# Fitting a nanobody to a sulfur carrier protein

A site made of exposed strands and a glycine-rich tail poses a mixed chemical problem. Its nonpolar side chains need close packing, while its free backbone groups need hydrogen-bond partners to replace the water a binder pushes away. The target here, the molybdopterin synthase sulfur carrier subunit from Flavobacterium sp., presented such a site to a 121-residue nanobody. Nothing was measured: all structures and outcomes came from computational prediction.

Target sequence: MMDILTVKYFGILADIAQKNEEQFPLDITDSSLKRLQSKLEICYPEMKNIPYVIAVNQSIVNTKEKLKHNDELALLPPFSGG

Starting nanobody: EVQLVESGGGLVQPGGSLRLSCAASGSFSSFNGMAWYRQAPGKGRELVAGIIIGGPINYADSVKGRFTISRDNAKNTLYLQMNSLRPEDTAVYYCAFLQIDIRGGSETHYWGQGTLVTVSS

The two are predicted to dock like this:
């Protein structure tokens, strides 16, 4: 049985991912937010140049937050041209 | 629902300064941002500067070093200090509000009515 995370995408990030939501396996050897962010940017290379913000369980975090089973992540986009 | 009221536009000579204000009222999500956009006659609307909660401030290249965006979160008021104004800055400036309901999976955009800035001799 594998631990999972739910990732939700908004704005241009949803366009890049071609979906609004998906599940990722939690890396139990490195459950940091940084590790997950690296995996997301490997899957979606265009996101590397987007200054998005990450919220975990509806709280903005920007440090070495540790993730756990069923955590909900949201990638929040910057403002873009109109 | 969010309502936005811009103010501070007007006529100014090249090299002059103006300060725009945008007061936001209503029910806000925890995950929101505010921005200034502008639309010159015959052109599309373009981002001037934006602030997202928890995120970086971003500016259009054409205004960097001349314009400064700031936000008073206690008053939910967005400001744009415009210095060294040029004729090409002439436009209607719109305040924008973005809020995101993470659990519901929705984004909502709100726009003000606009305030005219004219830079002319």
């Amino acid at each position: 049985m594998m631990d999972i995370l739910t990732v939700k995408y908004f704005g241009i990030l949803a366009d890049i991912a071609q979906k609004n939501e998906e599940q990722f396996p939690l890396d139990i050897t490195d459950s940091s937010l940084k590790r997950l962010q690296s995996k997301l940017e490997i899957c979606y290379p265009e996101m590397k140049n987007i200054p998005y913000v990450i919220a975990v369980n509806q709280s903005i975090v920007n440090t070495k937050e540790k993730l756990k089973h069923n955590d909900e992540l949201a990638l929040l986009p910057p403002f873009s041209g109109g | 629902e969010v309502q936005l009221v811009e103010s501070g536009g007007g006529l100014v000579q090249p090299g002059g300064s103006l300060r725009l204000s945008c007061a936001a009222s209503g029910s806000f999500s925890s995950f929101n941002g505010m921005a200034w956009y502008r639309q010159a006659p015959g052109k599309g609307r373009e981002l001037v500067a934006g602030i997202i909660i928890g995120g970086p401030i971003n500016y259009a290249d054409s205004v960097k070093g001349r314009f400064t965006i700031s936000r008073d979160n206690a008053k939910n008021t967005l400001y744009l200090q415009m210095n060294s104004l040029r004729p090409e800055d002439t436009a209607v400036y719109y305040c924008a509000f973005l809020q995101i309901d993470i659990r519901g999976g929705s984004e909502t955009h709100y726009w003000g009515q606009g305030t005219l800035v004219t830079v002319s001799s």

Residues are numbered sequentially along each chain, without an antibody numbering scheme. Every swap was made in the binder, on the best design so far, which at first was the starting nanobody.

## 1. A35L

The A35L mutant was predicted to bind far more weakly than the starting design. A35, in CDR1, had rested against F79 in the target's tail, and with leucine no reliable pose emerged. The larger side chain probably took up space that the ring needed.

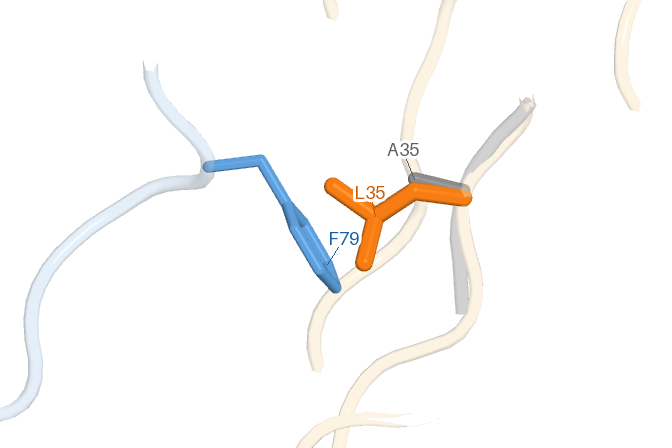
A35L beside target F79, with the old side chain in gray, the new one in orange and the target in blue. These views use one predicted model apiece and draw its polar contacts as dashes; the text goes by what most predictions agree on, which may be fewer bonds.

## 2. L98F

The predicted effect of L98F on binding was detrimental. L98, in CDR3, also lay against target F79, and the mutant could not be placed with confidence. Aromatic rings can pair well, but a rigid phenylalanine may not have fitted where leucine did.

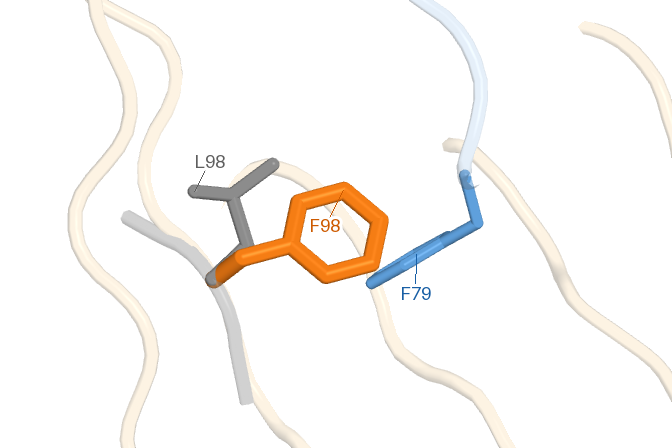
L98F shown with target F79.

## 3. F31Y

F31Y lowered the nanobody's expected affinity. F31, in CDR1, had covered target A55, Q58, I60 and L76, whereas the mutant's pose was uncertain. Tyrosine adds only a hydroxyl, which may have been costly to bury against this largely nonpolar patch.

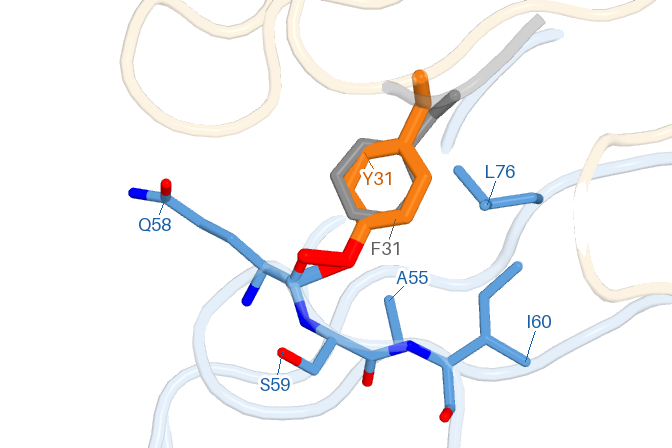
F31Y with target A55, Q58, S59, I60 and L76.

## 4. R103Y

The R103Y mutant was computed to bind more weakly than the starting design. R103, in CDR3, had leaned on target Q58 and formed a backbone hydrogen bond to target K8. Tyrosine could in principle keep that bond, so the contacts did not explain why no dependable pose was found.

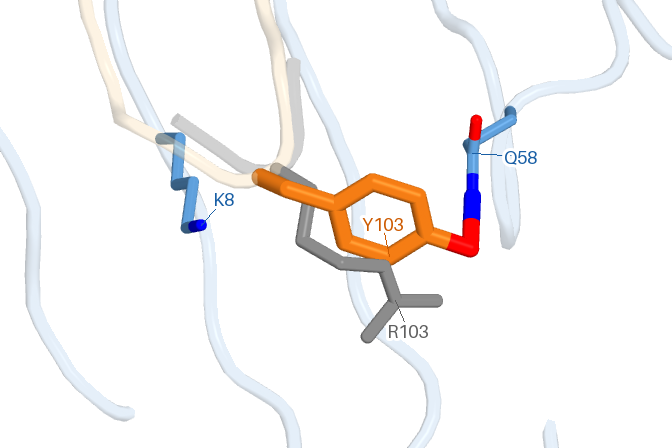
R103Y with target K8 and Q58.

## 5. E107M

The modelled effect of E107M on binding was favorable, and the swap was carried forward. E107, in CDR3, had touched target F10 and hydrogen-bonded to the backbone of target G11. Methionine instead settled against target P77 and P78, whose nonpolar rings plausibly suited a flexible, uncharged side chain.

The pose shifted too. Binder Y37 moved its hydrogen bond from the backbone of target S80 to that of F79, binder I52 gained target V53 and I60, and binder F31 lost target I60 and L76.

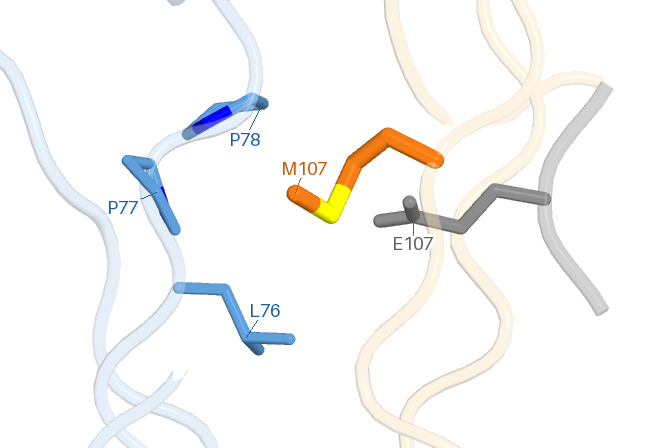
E107M with target L76, P77 and P78.

## 6. S106K

S106K reduced predicted affinity relative to the best design so far, now the E107M mutant. S106, in CDR3, had no stable contact with the target, and lysine only grazed target F10. The added charge found no evident partner, while binder Y37 lost its hydrogen bond to the target's F79 backbone.

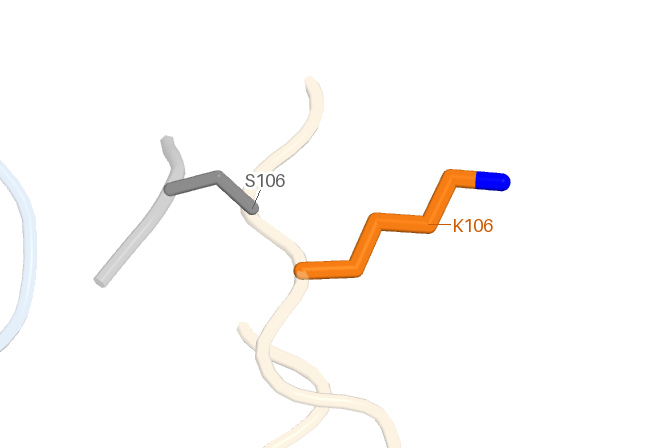
S106K, with no target residue close enough to be drawn.

## 7. I100R

The I100R mutant was predicted to bind far more weakly than the best design so far. I100, in CDR3, had only brushed target I60, L76 and P78, yet arginine left no trustworthy pose. Those nonpolar neighbors probably offered nothing to compensate a long, charged side chain.

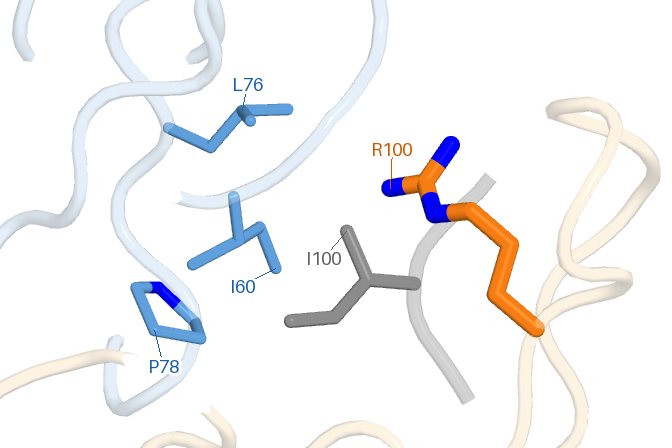
I100R with target I60, L76 and P78.

## 8. I52V

The computed effect of I52V on binding was about neutral, and isoleucine stayed. At this CDR2 position both residues contacted target V53, I60, P78 and F79, which suggested that isoleucine's extra carbon contributed little.

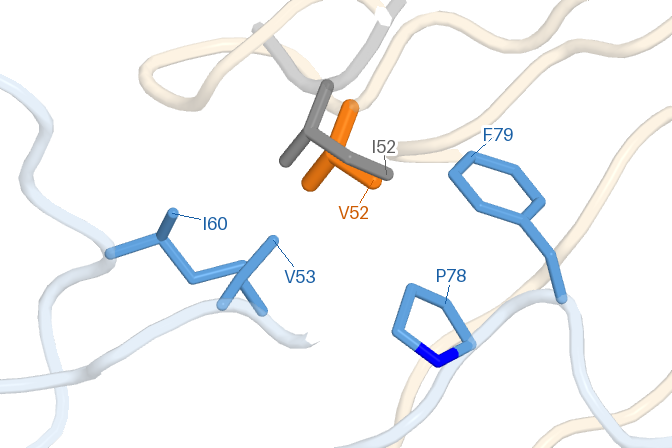
I52V with target V53, I60, P78 and F79.

## 9. G105Y

G105Y made the nanobody a weaker predicted binder. G105, in CDR3, had skimmed target F10 and L76, whereas tyrosine pressed against target F10 and A74 and hydrogen-bonded to target E72. Elsewhere, binder I52, P56 and N58 lost their contacts with target I60, V53 and F79, respectively. The local gains apparently did not repay those losses.

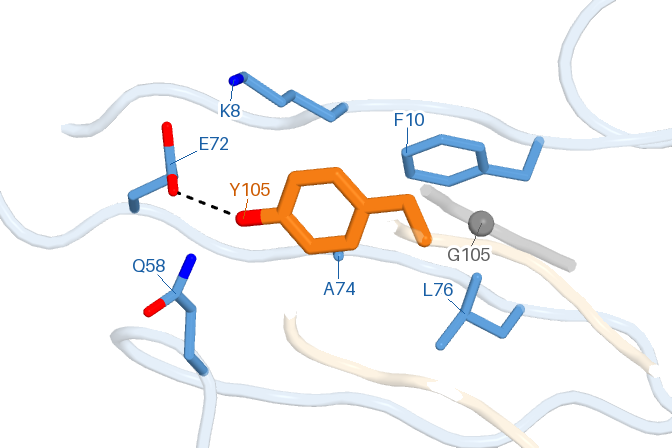
G105Y with target K8, F10, Q58, E72, A74 and L76.

## 10. G105V

Against the best design so far, the G105V mutant was modelled as binding much more weakly. Glycine's light contact with target F10 and L76 gave way to an uncertain pose. Valine branches close to the backbone and may have prevented a loop shape that glycine allowed.

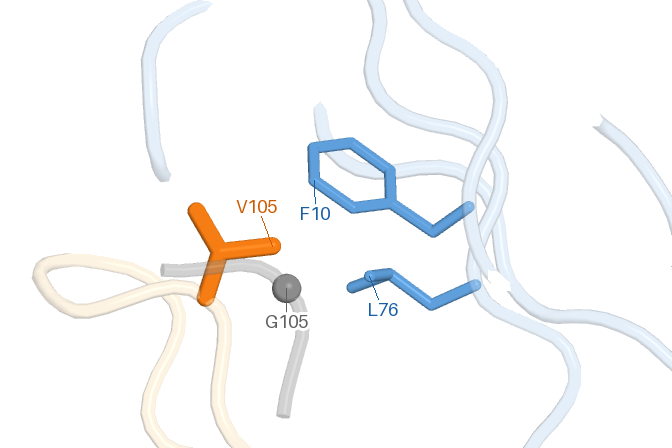
G105V with target F10 and L76.

## 11. I52Y

The predicted effect of I52Y on binding was unfavorable. Tyrosine kept target V53, I60 and F79, exchanged P78 for L76, and hydrogen-bonded to the target's P77 backbone.

In the shifted pose, binder Y37 moved its hydrogen bond from the target's F79 backbone to that of S80 and reached G81. Binder I102 gained a backbone hydrogen bond to target K8 but left A55, and binder L98 lost target P78. Accommodating the bulky ring may have cost more than the new bonds returned.

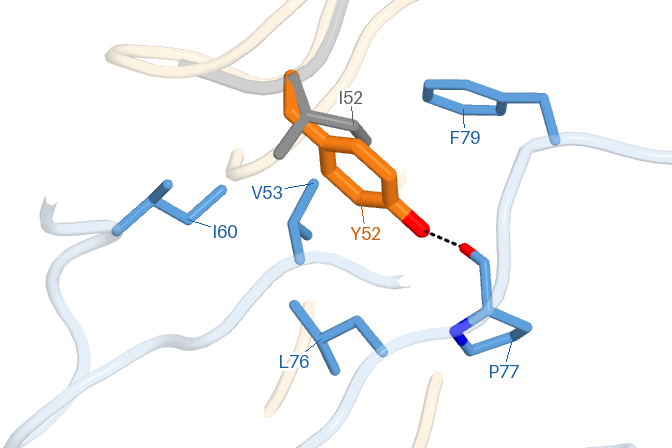
I52Y with target V53, I60, L76, P77 and F79.

## 12. I51E

I51E left the nanobody with lower expected affinity. Both residues at this CDR2 position made only glancing contact with target F79, but the pose moved. Binder F31 gained target Q58, I60 and L76, binder I52 lost target V53 and I60, and binder Y37 lost its bond to the target's F79 backbone. This position usually faces a nanobody's core, so a charge may have disturbed the loop's support.

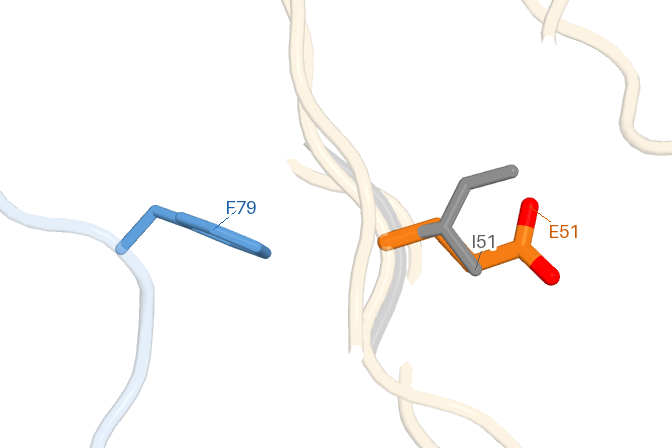
I51E shown with target F79.

## 13. M107W

The M107W mutant was computed to bind less tightly than the best design so far. Tryptophan retained target P77 and P78, added V53 and L76, and hydrogen-bonded to the L76 backbone. However, binder Y37 lost its backbone partner at target F79, binder N58 came away from that same residue, and binder I52 left target I60. The large ring seemingly improved its own packing at the expense of the wider interface.

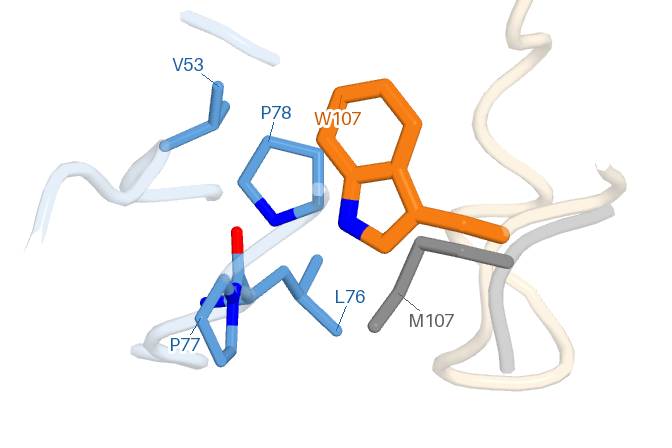
M107W with target V53, L76, P77 and P78.

## 14. G50V

The modelled effect of G50V on binding was strongly detrimental. G50, in CDR2, had only just reached target F79, and the mutant had no reliable pose. As at binder position 35, the small residue's value probably lay in the room it left for the ring.

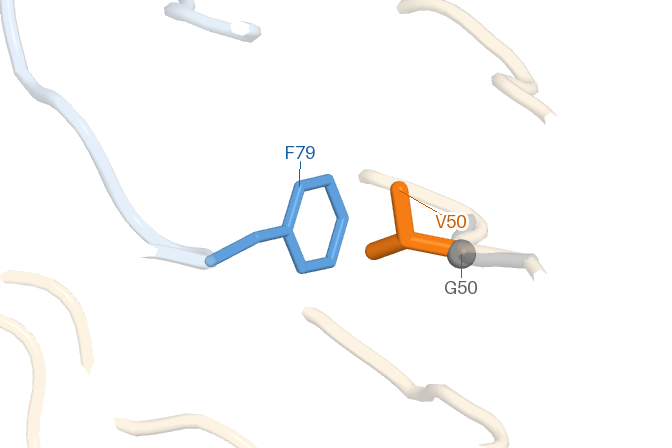
G50V shown with target F79.

## 15. G105E

G105E sharply lowered predicted affinity. Glycine had sat lightly against target F10 and L76, and with glutamate the complex could not be modelled confidently. A charge would suit those neighbors poorly, but since tyrosine and valine also lost ground, a need for glycine's small size or flexibility was the simpler inference.

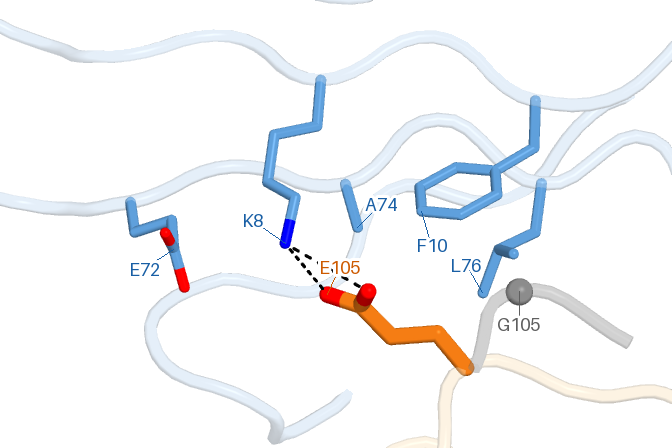
G105E with target K8, F10, E72, A74 and L76.

## 16. I52N

The I52N mutant was predicted to bind far more tightly than the best design so far, and the swap was kept alongside E107M. Asparagine gave up packing against target V53, I60 and F79, stayed against P78, and hydrogen-bonded to the F79 backbone.

As the pose shifted, binder Y37 returned from the target's F79 backbone to that of S80, and binder F31 regained target Q58 and I60. Binder N58 lost target F79, and binder L98 lost target P78. A compact amide may have satisfied the tail's backbone in a way isoleucine and valine could not, without tyrosine's bulk.

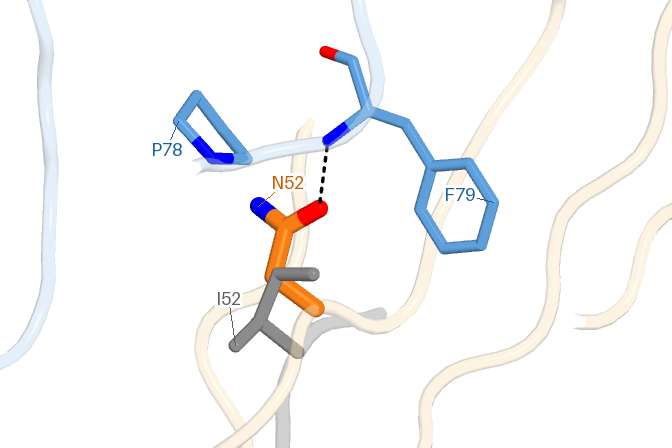
I52N with target P78 and F79.

## 17. A96M

Added to the double mutant, A96M had a severely detrimental effect on computed binding. A96, at the base of CDR3, had scarcely touched target F79, and methionine gave no dependable pose. The longer side chain likely crowded the ring or the binder residues around it.

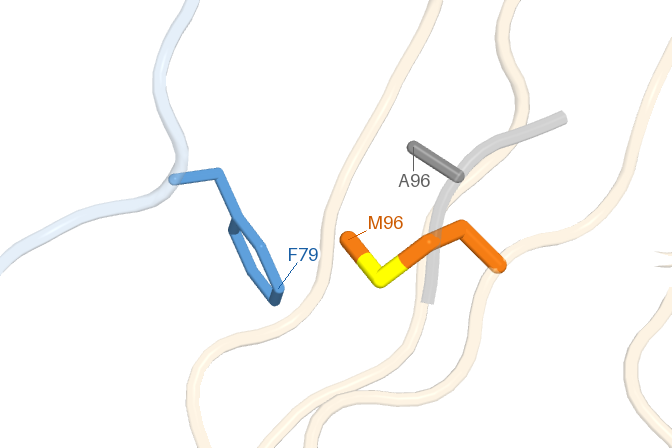
A96M shown with target F79.

## 18. P56I

P56I made the nanobody a far weaker predicted binder than the best design so far. P56, in CDR2, had sat against target V53, which isoleucine only grazed. Proline's ring restrains the backbone and may have held the loop in a shape that hydrophobicity alone could not preserve.

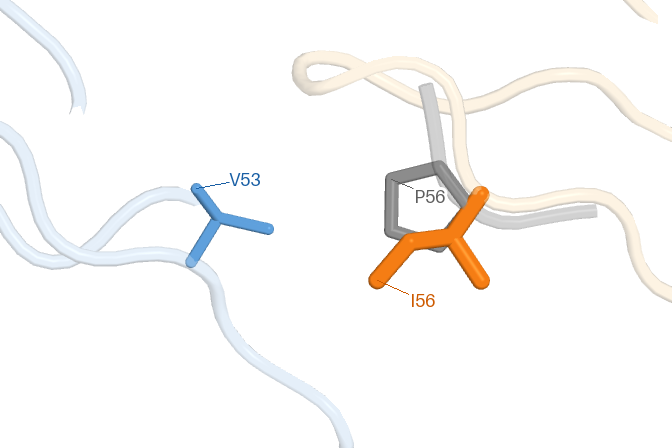
P56I shown with target V53.

## The final design

The best design overall carried I52N and E107M. It was predicted to bind far better than the starting nanobody, and its interface was modelled with confidence.

Final sequence: EVQLVESGGGLVQPGGSLRLSCAASGSFSSFNGMAWYRQAPGKGRELVAGINIGGPINYADSVKGRFTISRDNAKNTLYLQMNSLRPEDTAVYYCAFLQIDIRGGSMTHYWGQGTLVTVSS

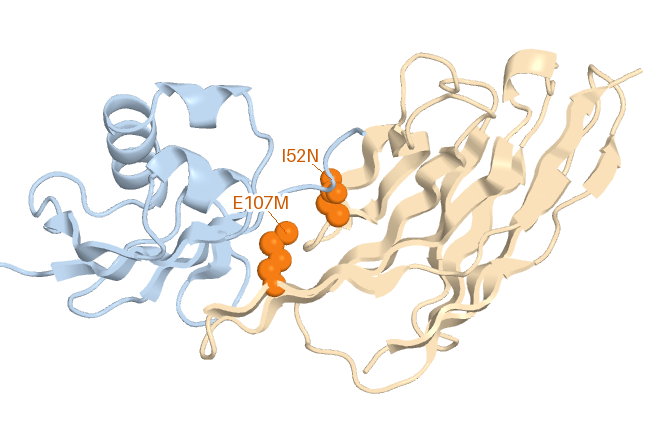
The whole final complex, with the target in pale blue, the binder in pale orange and the changed side chains, N52 and M107, as orange spheres.

## What this target wants from a binder

The predictions favored a pocket for target F79, lined by binder A35, Y37, L47 and L98, with small G50 and A96 nearby. They also favored hydrogen bonds to the tail's backbone, from a compact amide at binder position 52 to target F79 and from binder Y37 to target S80.

Around the pocket, the preferred contacts were mostly nonpolar. Binder F31 covered target Q58 and I60, binder I53 and I100 met target L76, and binder P56 met target V53. Binder I102 lay against target Q58, A74 and L76, with a backbone hydrogen bond to K8. At binder position 107, flexible methionine did better than glutamate or tryptophan, ending up against target F10, G11 and P77.

The predictions argued against extra bulk around the pocket, against the charges tried at binder positions 51, 100 and 106, and against the replacements tried for binder F31, P56, R103 and G105. They also cautioned against large aromatic side chains that gain contacts locally while loosening others across the interface.